# Binder design against a rosid LEA-2 domain protein

The target was a late embryogenesis abundant protein LEA-2 subgroup domain-containing protein from rosids, possibly a single domain of it.

Target sequence: MTLLVTLKVTNADVYSFDFTALDVAVDYRGKTLGHVSSDGGHVTAFGSSFLEAETELDGVTVFADVIHLIHDLAKGSVEFDTVTETNGKLGVFFFRFPLKAKIACGIMVDTVNQTISHQSCRPV

Starting minibinder: MNQTIDLPVKLRLPEKDEDGKPKEIQLFKVSIDNSEYIDEAVAEEGKENPEEYRKFMEDLKKARAAN

The predicted pose of the binder on its target:
Amino acid sequence: MTLLVTLKVTNADVYSFDFTALDVAVDYRGKTLGHVSSDGGHVTAFGSSFLEAETELDGVTVFADVIHLIHDLAKGSVEFDTVTETNGKLGVFFFRFPLKAKIACGIMVDTVNQTISHQSCRPV
Amino acid sequence: MNQTIDLPVKLRLPEKDEDGKPKEIQLFKVSIDNSEYIDEAVAEEGKENPEEYRKFMEDLKKARAAN
Repeated sequence: MTLLVTLKVTNADVYSFDFTALDVAVDYRGKTLGHVSSDGGHVTAFGSSFLEAETELDGVTVFADVIHLIHDLAKGSVEFDTVTETNGKLGVFFFRFPLKAKIACGIMVDTVNQTISHQSCRPV
Repeated sequence: MNQTIDLPVKLRLPEKDEDGKPKEIQLFKVSIDNSEYIDEAVAEEGKENPEEYRKFMEDLKKARAAN
């Protein structure tokens, strides 16, 4: 049994983003559910880019996490943590501006409405 | 700077569907508006490169005005 976590990054703006590194770790209850890594990519102005990660669920600890996840889904609220690290350049016209960021977030999702009920992020 | 991140979380089962492909169940999906965090990251980088930051922000304003 495998947990799939995907990211679709969509720009709704005039800048482009050329990344040389993009890493996203997704944790649930202190356990990494997925780790998305890419060593290069491009998101155009008003464009999208897709990333996907897999993590294999096994053992007794994995059963407990799945039960908790099902319970959270039934309650309509799931909490998880992310750590995103990226290195690249933003572009407008011919100008390029460096972007280097490492951000840790705690995210609470309202799964009934499919919205974020709470998000707290900090630079690392 | 307007960016959204869609985060679909799915479960791939060991069982196969009727076509012999792995079964997948989407557990939830959320869309995250990342705009403030991108703005903060650009501003932080701009502290190290203030003139480059000013030029970039000026070009960004021009590009937005053209659209």

All structures and outcomes here were computed, and none was confirmed by experiment.

## Step 1. Positions 49 and 56

With p.Asn49Asp and p.Phe56Tyr, the binder was predicted to bind more weakly than the parent sequence. Its helical Phe56 had nestled among target Leu90, Val92, Phe95 and Phe97, while loop residue Asn49 grazed Phe97. A hydroxyl or charge may suit this oily patch poorly, but the variant could not be placed reliably.

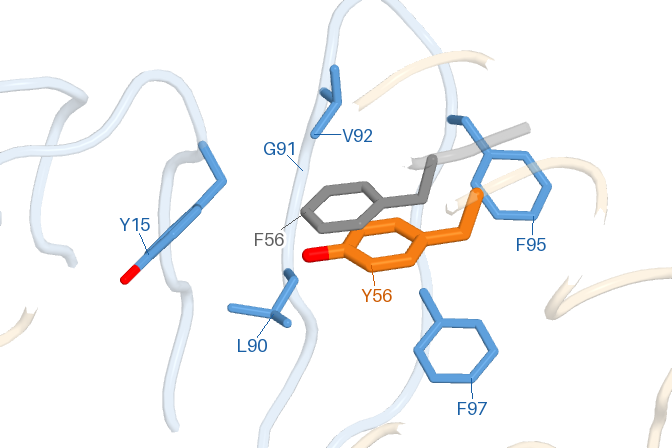
Binder p.Phe56Tyr near target Leu90, Val92, Phe95 and Phe97, with the old side chain gray, the new one orange and target residues blue. These views use one predicted model apiece and draw its polar contacts as dashes; the description keeps to bonds found in a majority of the models.

## Step 2. Positions 11, 52 and 64

Predicted binding weakened with p.Leu11Met, p.Glu52Trp and p.Arg64Leu. Binder Leu11 had touched target Met1 and Leu3, and Glu52 the target's Phe95 and Phe97. Leucine could not reproduce binder Arg64's salt bridge to target Asp13, a possible cost, although the new geometry was uncertain.

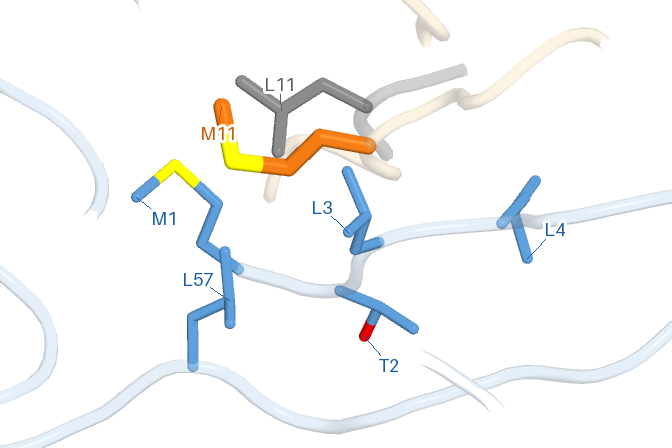
Binder p.Leu11Met, overlaid on the earlier pose, near target Met1 and Leu3.

## Step 3. Positions 6, 13 and 42

The changes p.Asp6Glu, p.Leu13Met and p.Val42Thr left predicted binding about the same, so the parent sequence stayed. Binder Asp6 had paired with target Lys8 through backbone atoms, which glutamate shares. Binder Leu13 and Val42 had met target Met1 and Phe97, respectively. No dependable model showed the new contacts.

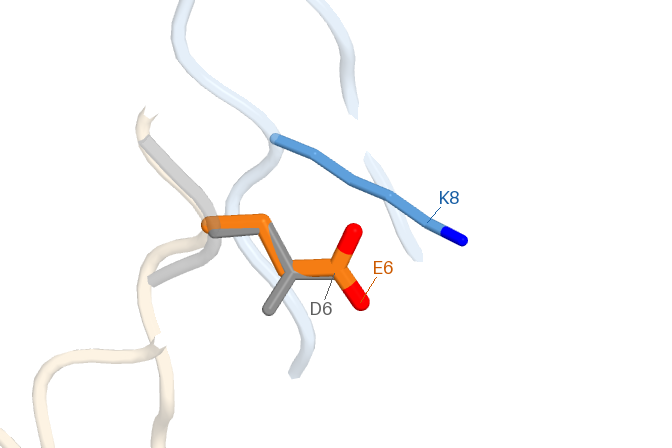
Binder p.Asp6Glu beside target Lys8.

## Step 4. Positions 45 and 49

A variant carrying p.Glu45Arg and p.Asn49Ile was predicted to bind more weakly. Binder Glu45, in the first helix, had rested against target Phe97 and Pro98. Its charge was reversed as the nearby loop turned more hydrophobic, but an uncertain pose left the cause open.

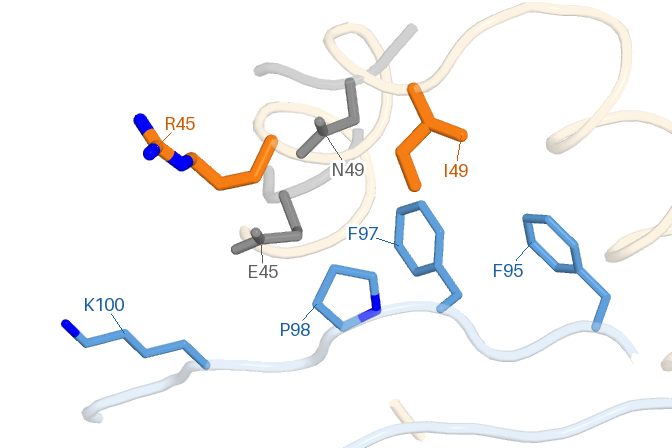
Binder p.Glu45Arg and p.Asn49Ile, overlaid on the earlier pose, near target Phe97, Pro98 and Lys100.

## Step 5. Positions 11, 13 and 53

Together, p.Leu11Phe, p.Leu13Phe and p.Tyr53Asn weakened predicted binding. Both binder leucines had contacted target Met1, and binder Tyr53 had leaned on target Phe97. Crowding at the first site or a lost ring at the second could be responsible; the structure was too doubtful to tell.

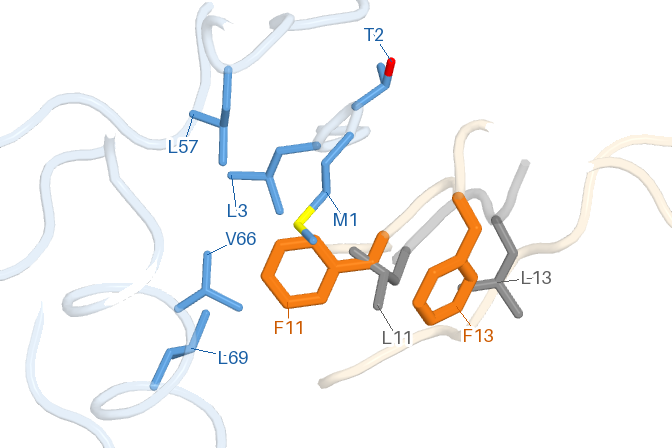
Binder p.Leu11Phe and p.Leu13Phe near target Met1, Leu3 and Leu57.

## Step 6. Positions 6 and 8

With p.Asp6Glu and p.Pro8Val, the binder was predicted to bind far more tightly, and this became the parent sequence. Binder Glu6 and Val8 kept the backbone pairing with target Lys8 and Thr6, so the contacts hardly explained the gain. Valine favors strands and supplies the backbone NH that proline lacks, perhaps steadying the binder's first strand. It was never tested alone, though p.Asp6Glu had brought no gain in step 3's combination.

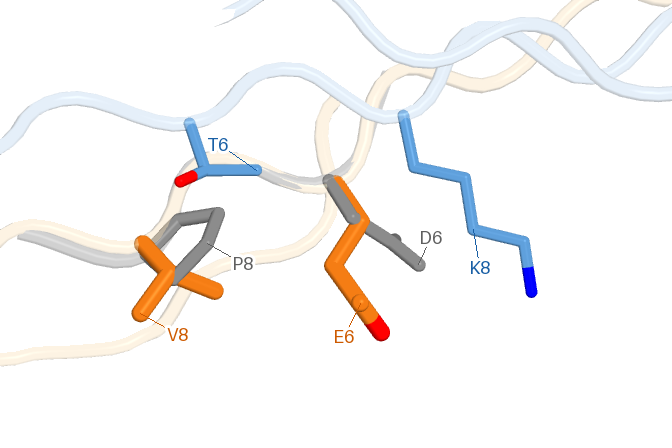
Binder p.Pro8Val and p.Asp6Glu opposite target Thr6 and Lys8.

## Step 7. Positions 10 and 28

The pair p.Lys10Leu and p.Phe28Glu gave weaker predicted binding. Binder Leu10 preserved lysine's contacts with target Leu4. On the second strand, however, Glu28 lost phenylalanine's contact with target Phe80 and put a charge beside Leu73 and Val109, probably an unfavorable setting. Binder Arg12 also lost its salt bridge to target Glu54.

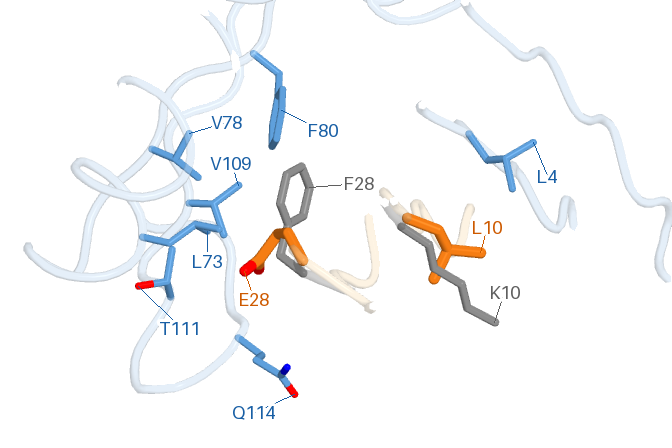
Binder p.Phe28Glu and p.Lys10Leu with target Leu4, Leu73, Phe80 and Val109.

## Step 8. Positions 60 and 63

After p.Leu60Phe and p.Ala63Trp, the design was predicted to bind more weakly. Both larger side chains reached more of the target around Val14 and Val92. Yet binder Asp59 lost target Val92 and Phe93, and binder Arg64 lost target Val14, suggesting that the rings displaced their neighbors on the second helix.

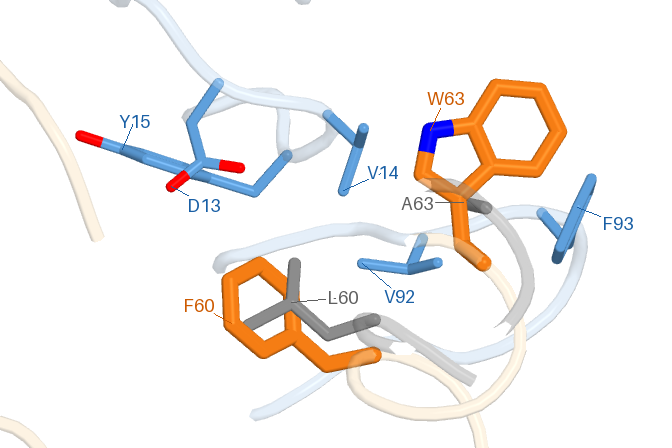
Binder p.Ala63Trp and p.Leu60Phe by target Val14, Val92 and Phe93.

## Step 9. Positions 1 and 45

Weaker binding was predicted for p.Met1Ser with p.Glu45Gln. Binder Ser1 traded methionine's nonpolar contacts with target Tyr15 and Leu90 for a hydrogen bond to Tyr15. Binder Gln45 stayed against target Phe97 and Pro98 and bonded to the Lys100 backbone. These new bonds came as binder Gln3 lost its own to target Asn11, leaving no clear culprit.

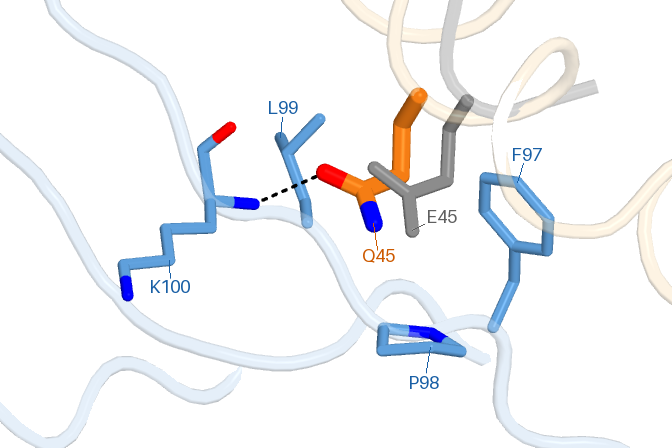
Binder p.Glu45Gln beside target Phe97, Pro98 and Lys100.

## Step 10. Positions 3 and 24

Introducing p.Gln3Phe and p.Glu24Met lowered predicted affinity. Binder Phe3 reached target Tyr15 and Phe17 but gave up glutamine's contact with Val9 and hydrogen bond to Asn11. Binder Met24 touched target Leu4 as glutamate had, while the side chains of binder Lys10 and Arg12 lost it. The rigid ring may have fitted awkwardly, though neither change was isolated.

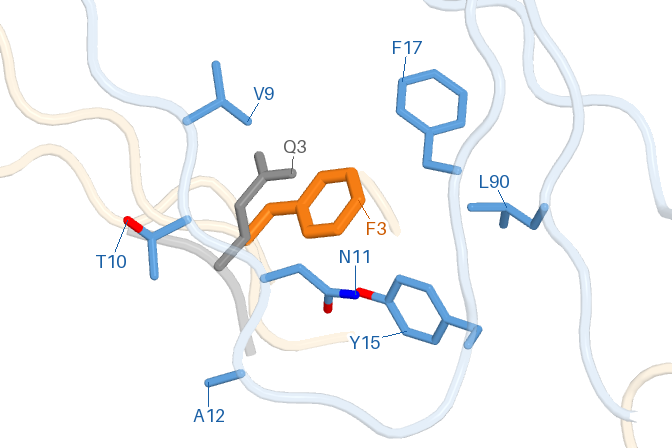
Binder p.Gln3Phe among target Val9, Asn11, Tyr15 and Phe17.

## Step 11. Positions 12 and 64

The binder bearing p.Arg12Asn and p.Arg64Tyr was predicted to bind more weakly. Its arginines had formed salt bridges with target Glu54 and Asp13, respectively. The neutral replacements hydrogen-bonded to the same acids, which suggested that charge pairing had offered something extra.

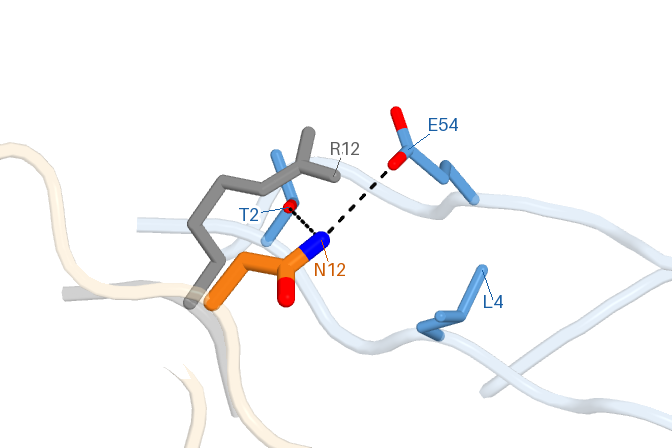
Binder p.Arg12Asn near target Thr2, Leu4 and Glu54.

## Step 12. Positions 38 and 59

Predicted affinity fell with p.Ile38Thr and p.Asp59Asn. Binder Thr38, like isoleucine, only skimmed target Tyr15. Binder Asn59 kept target Phe93 but exchanged Val92 for Phe95, which binder Lys55 no longer reached. These modest shifts offered no clear explanation.

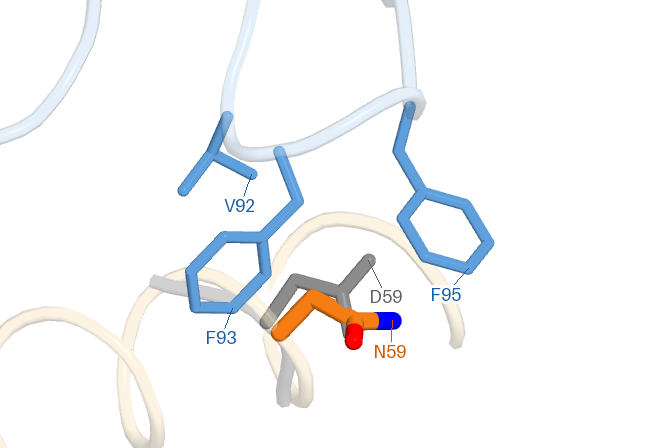
Binder p.Asp59Asn near target Val92, Phe93 and Phe95.

## Step 13. Positions 3 and 7

Combining p.Gln3Met and p.Leu7Gln produced a new parent sequence, predicted to bind more tightly. Binder Met3 lost the hydrogen bond to target Asn11 but reached Tyr15 and Phe17 while keeping Val9, unlike phenylalanine earlier. Its flexibility may have suited this hydrophobic patch. Binder Gln7 stayed against target Leu7 and gave up Phe80, which binder Leu27 picked up. Credit could not be divided between the changes.

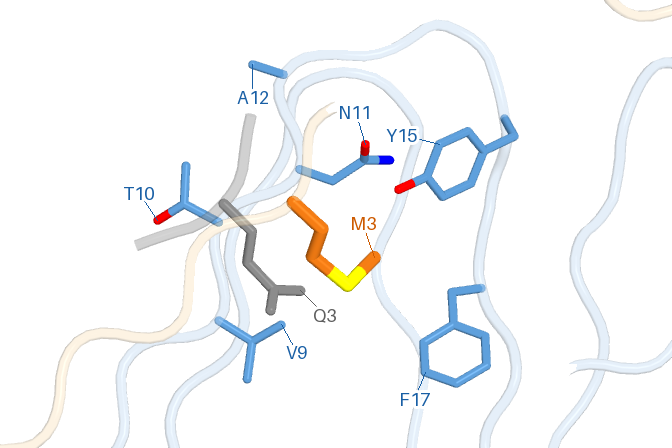
Binder p.Gln3Met among target Val9, Asn11, Tyr15 and Phe17.

## Step 14. Positions 1, 52 and 59

Tighter binding was predicted for p.Met1Ser, p.Glu52Lys and p.Asp59Ala, and all were carried forward. Binder Ser1 again hydrogen-bonded to target Tyr15. Binder Lys52 kept target Phe97 but lost Phe95, while Ala59 moved from Val92 and Phe93 to Phe95. Removing acids beside this oily surface may have helped, and binder Phe56 gained target Gly91 and Arg96. Since serine also appeared in step 9's weaker variant, its own value remained unclear.

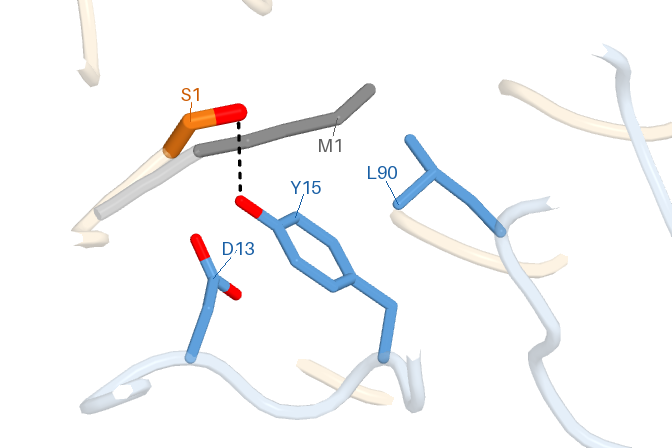
Binder p.Met1Ser near target Asp13, Tyr15 and Leu90.

## Step 15. Positions 31 and 37

With p.Ser31Lys and p.Tyr37Asp, the design was predicted to bind more weakly. Binder Tyr37, on the first helix, had covered target Ile103, Cys121 and Pro123 and hydrogen-bonded to the Cys121 backbone. The short, charged aspartate retained only Pro123. Binder Lys31 gained a backbone hydrogen bond to target Gln119, apparently too little compensation.

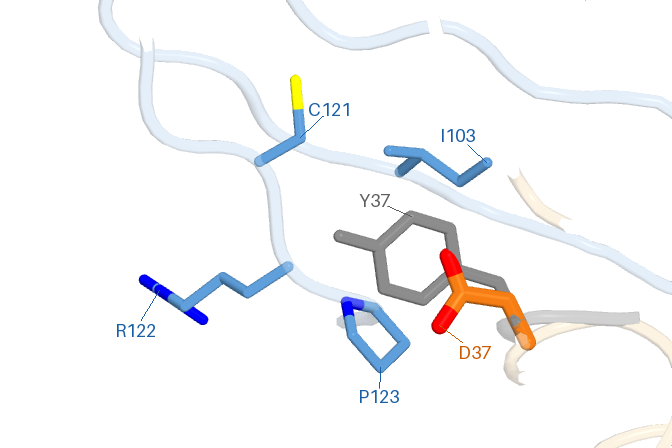
Binder p.Tyr37Asp beside target Ile103, Cys121 and Pro123.

## Step 16. Positions 2 and 37

The changes p.Asn2Gly and p.Tyr37Glu weakened predicted binding. Binder Gly2 kept backbone pairing with target Ala12 but lost asparagine's packing there and the bond to Asp13. Binder Glu37 retained only target Ile103. Neither acid reproduced tyrosine's reach, consistent with a preference for its ring, though both had accompanying changes.

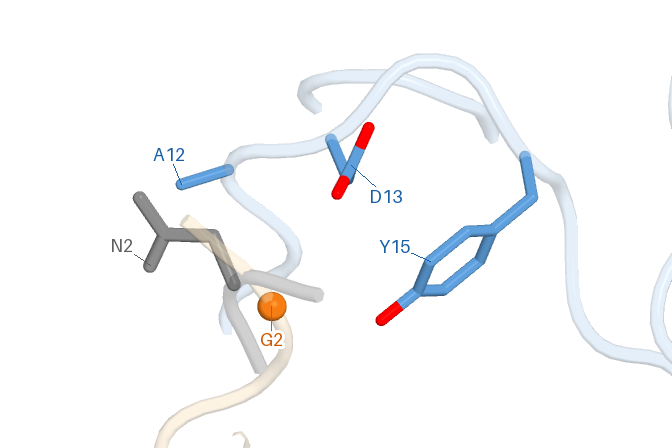
Binder p.Asn2Gly near target Ala12, Asp13 and Tyr15.

## The final design and the target's preferences

The best design came from step 14 and combined the changes of steps 6, 13 and 14. It was predicted to bind far more tightly than the start, with a confidently modelled interface.

Final sequence: SNMTIEQVVKLRLPEKDEDGKPKEIQLFKVSIDNSEYIDEAVAEEGKENPEKYRKFMEALKKARAAN

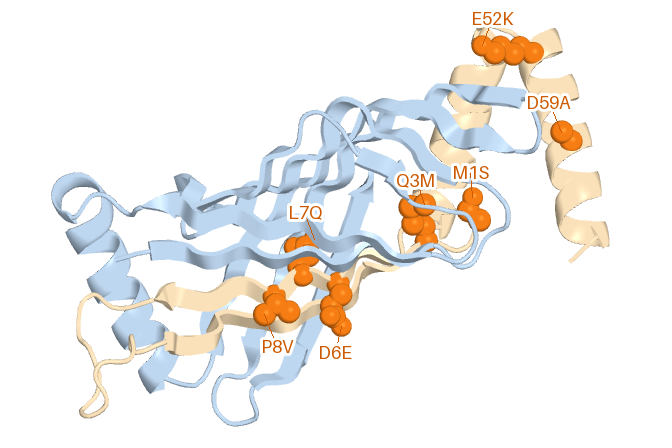
The final complex, with the target pale blue, the binder pale orange and side chains differing from the start as orange spheres.

The predictions favored a binder strand paired with the target's backbone from Thr2 to Ala12, with valine rather than proline at binder position 8, alongside Glu6. They also favored flexible, nonpolar Met3 near target Tyr15 and Phe17, introduced together with Gln7.

Binder aromatics appeared to anchor the hydrophobic surfaces: Phe28 at target Phe80, Tyr37 at target Ile103 and Pro123, and Phe56 between target Leu90 and Phe97, flanked by binder Lys52 and small Ala59. Binder Arg12 and Arg64 supplied positive partners for target Glu54 and Asp13.

The predictions disfavored variants with acids at binder positions 28 or 37, bulky rings at 3, 60 and 63, or neutral replacements for those arginines. Because every step combined changes, these preferences remained inferences.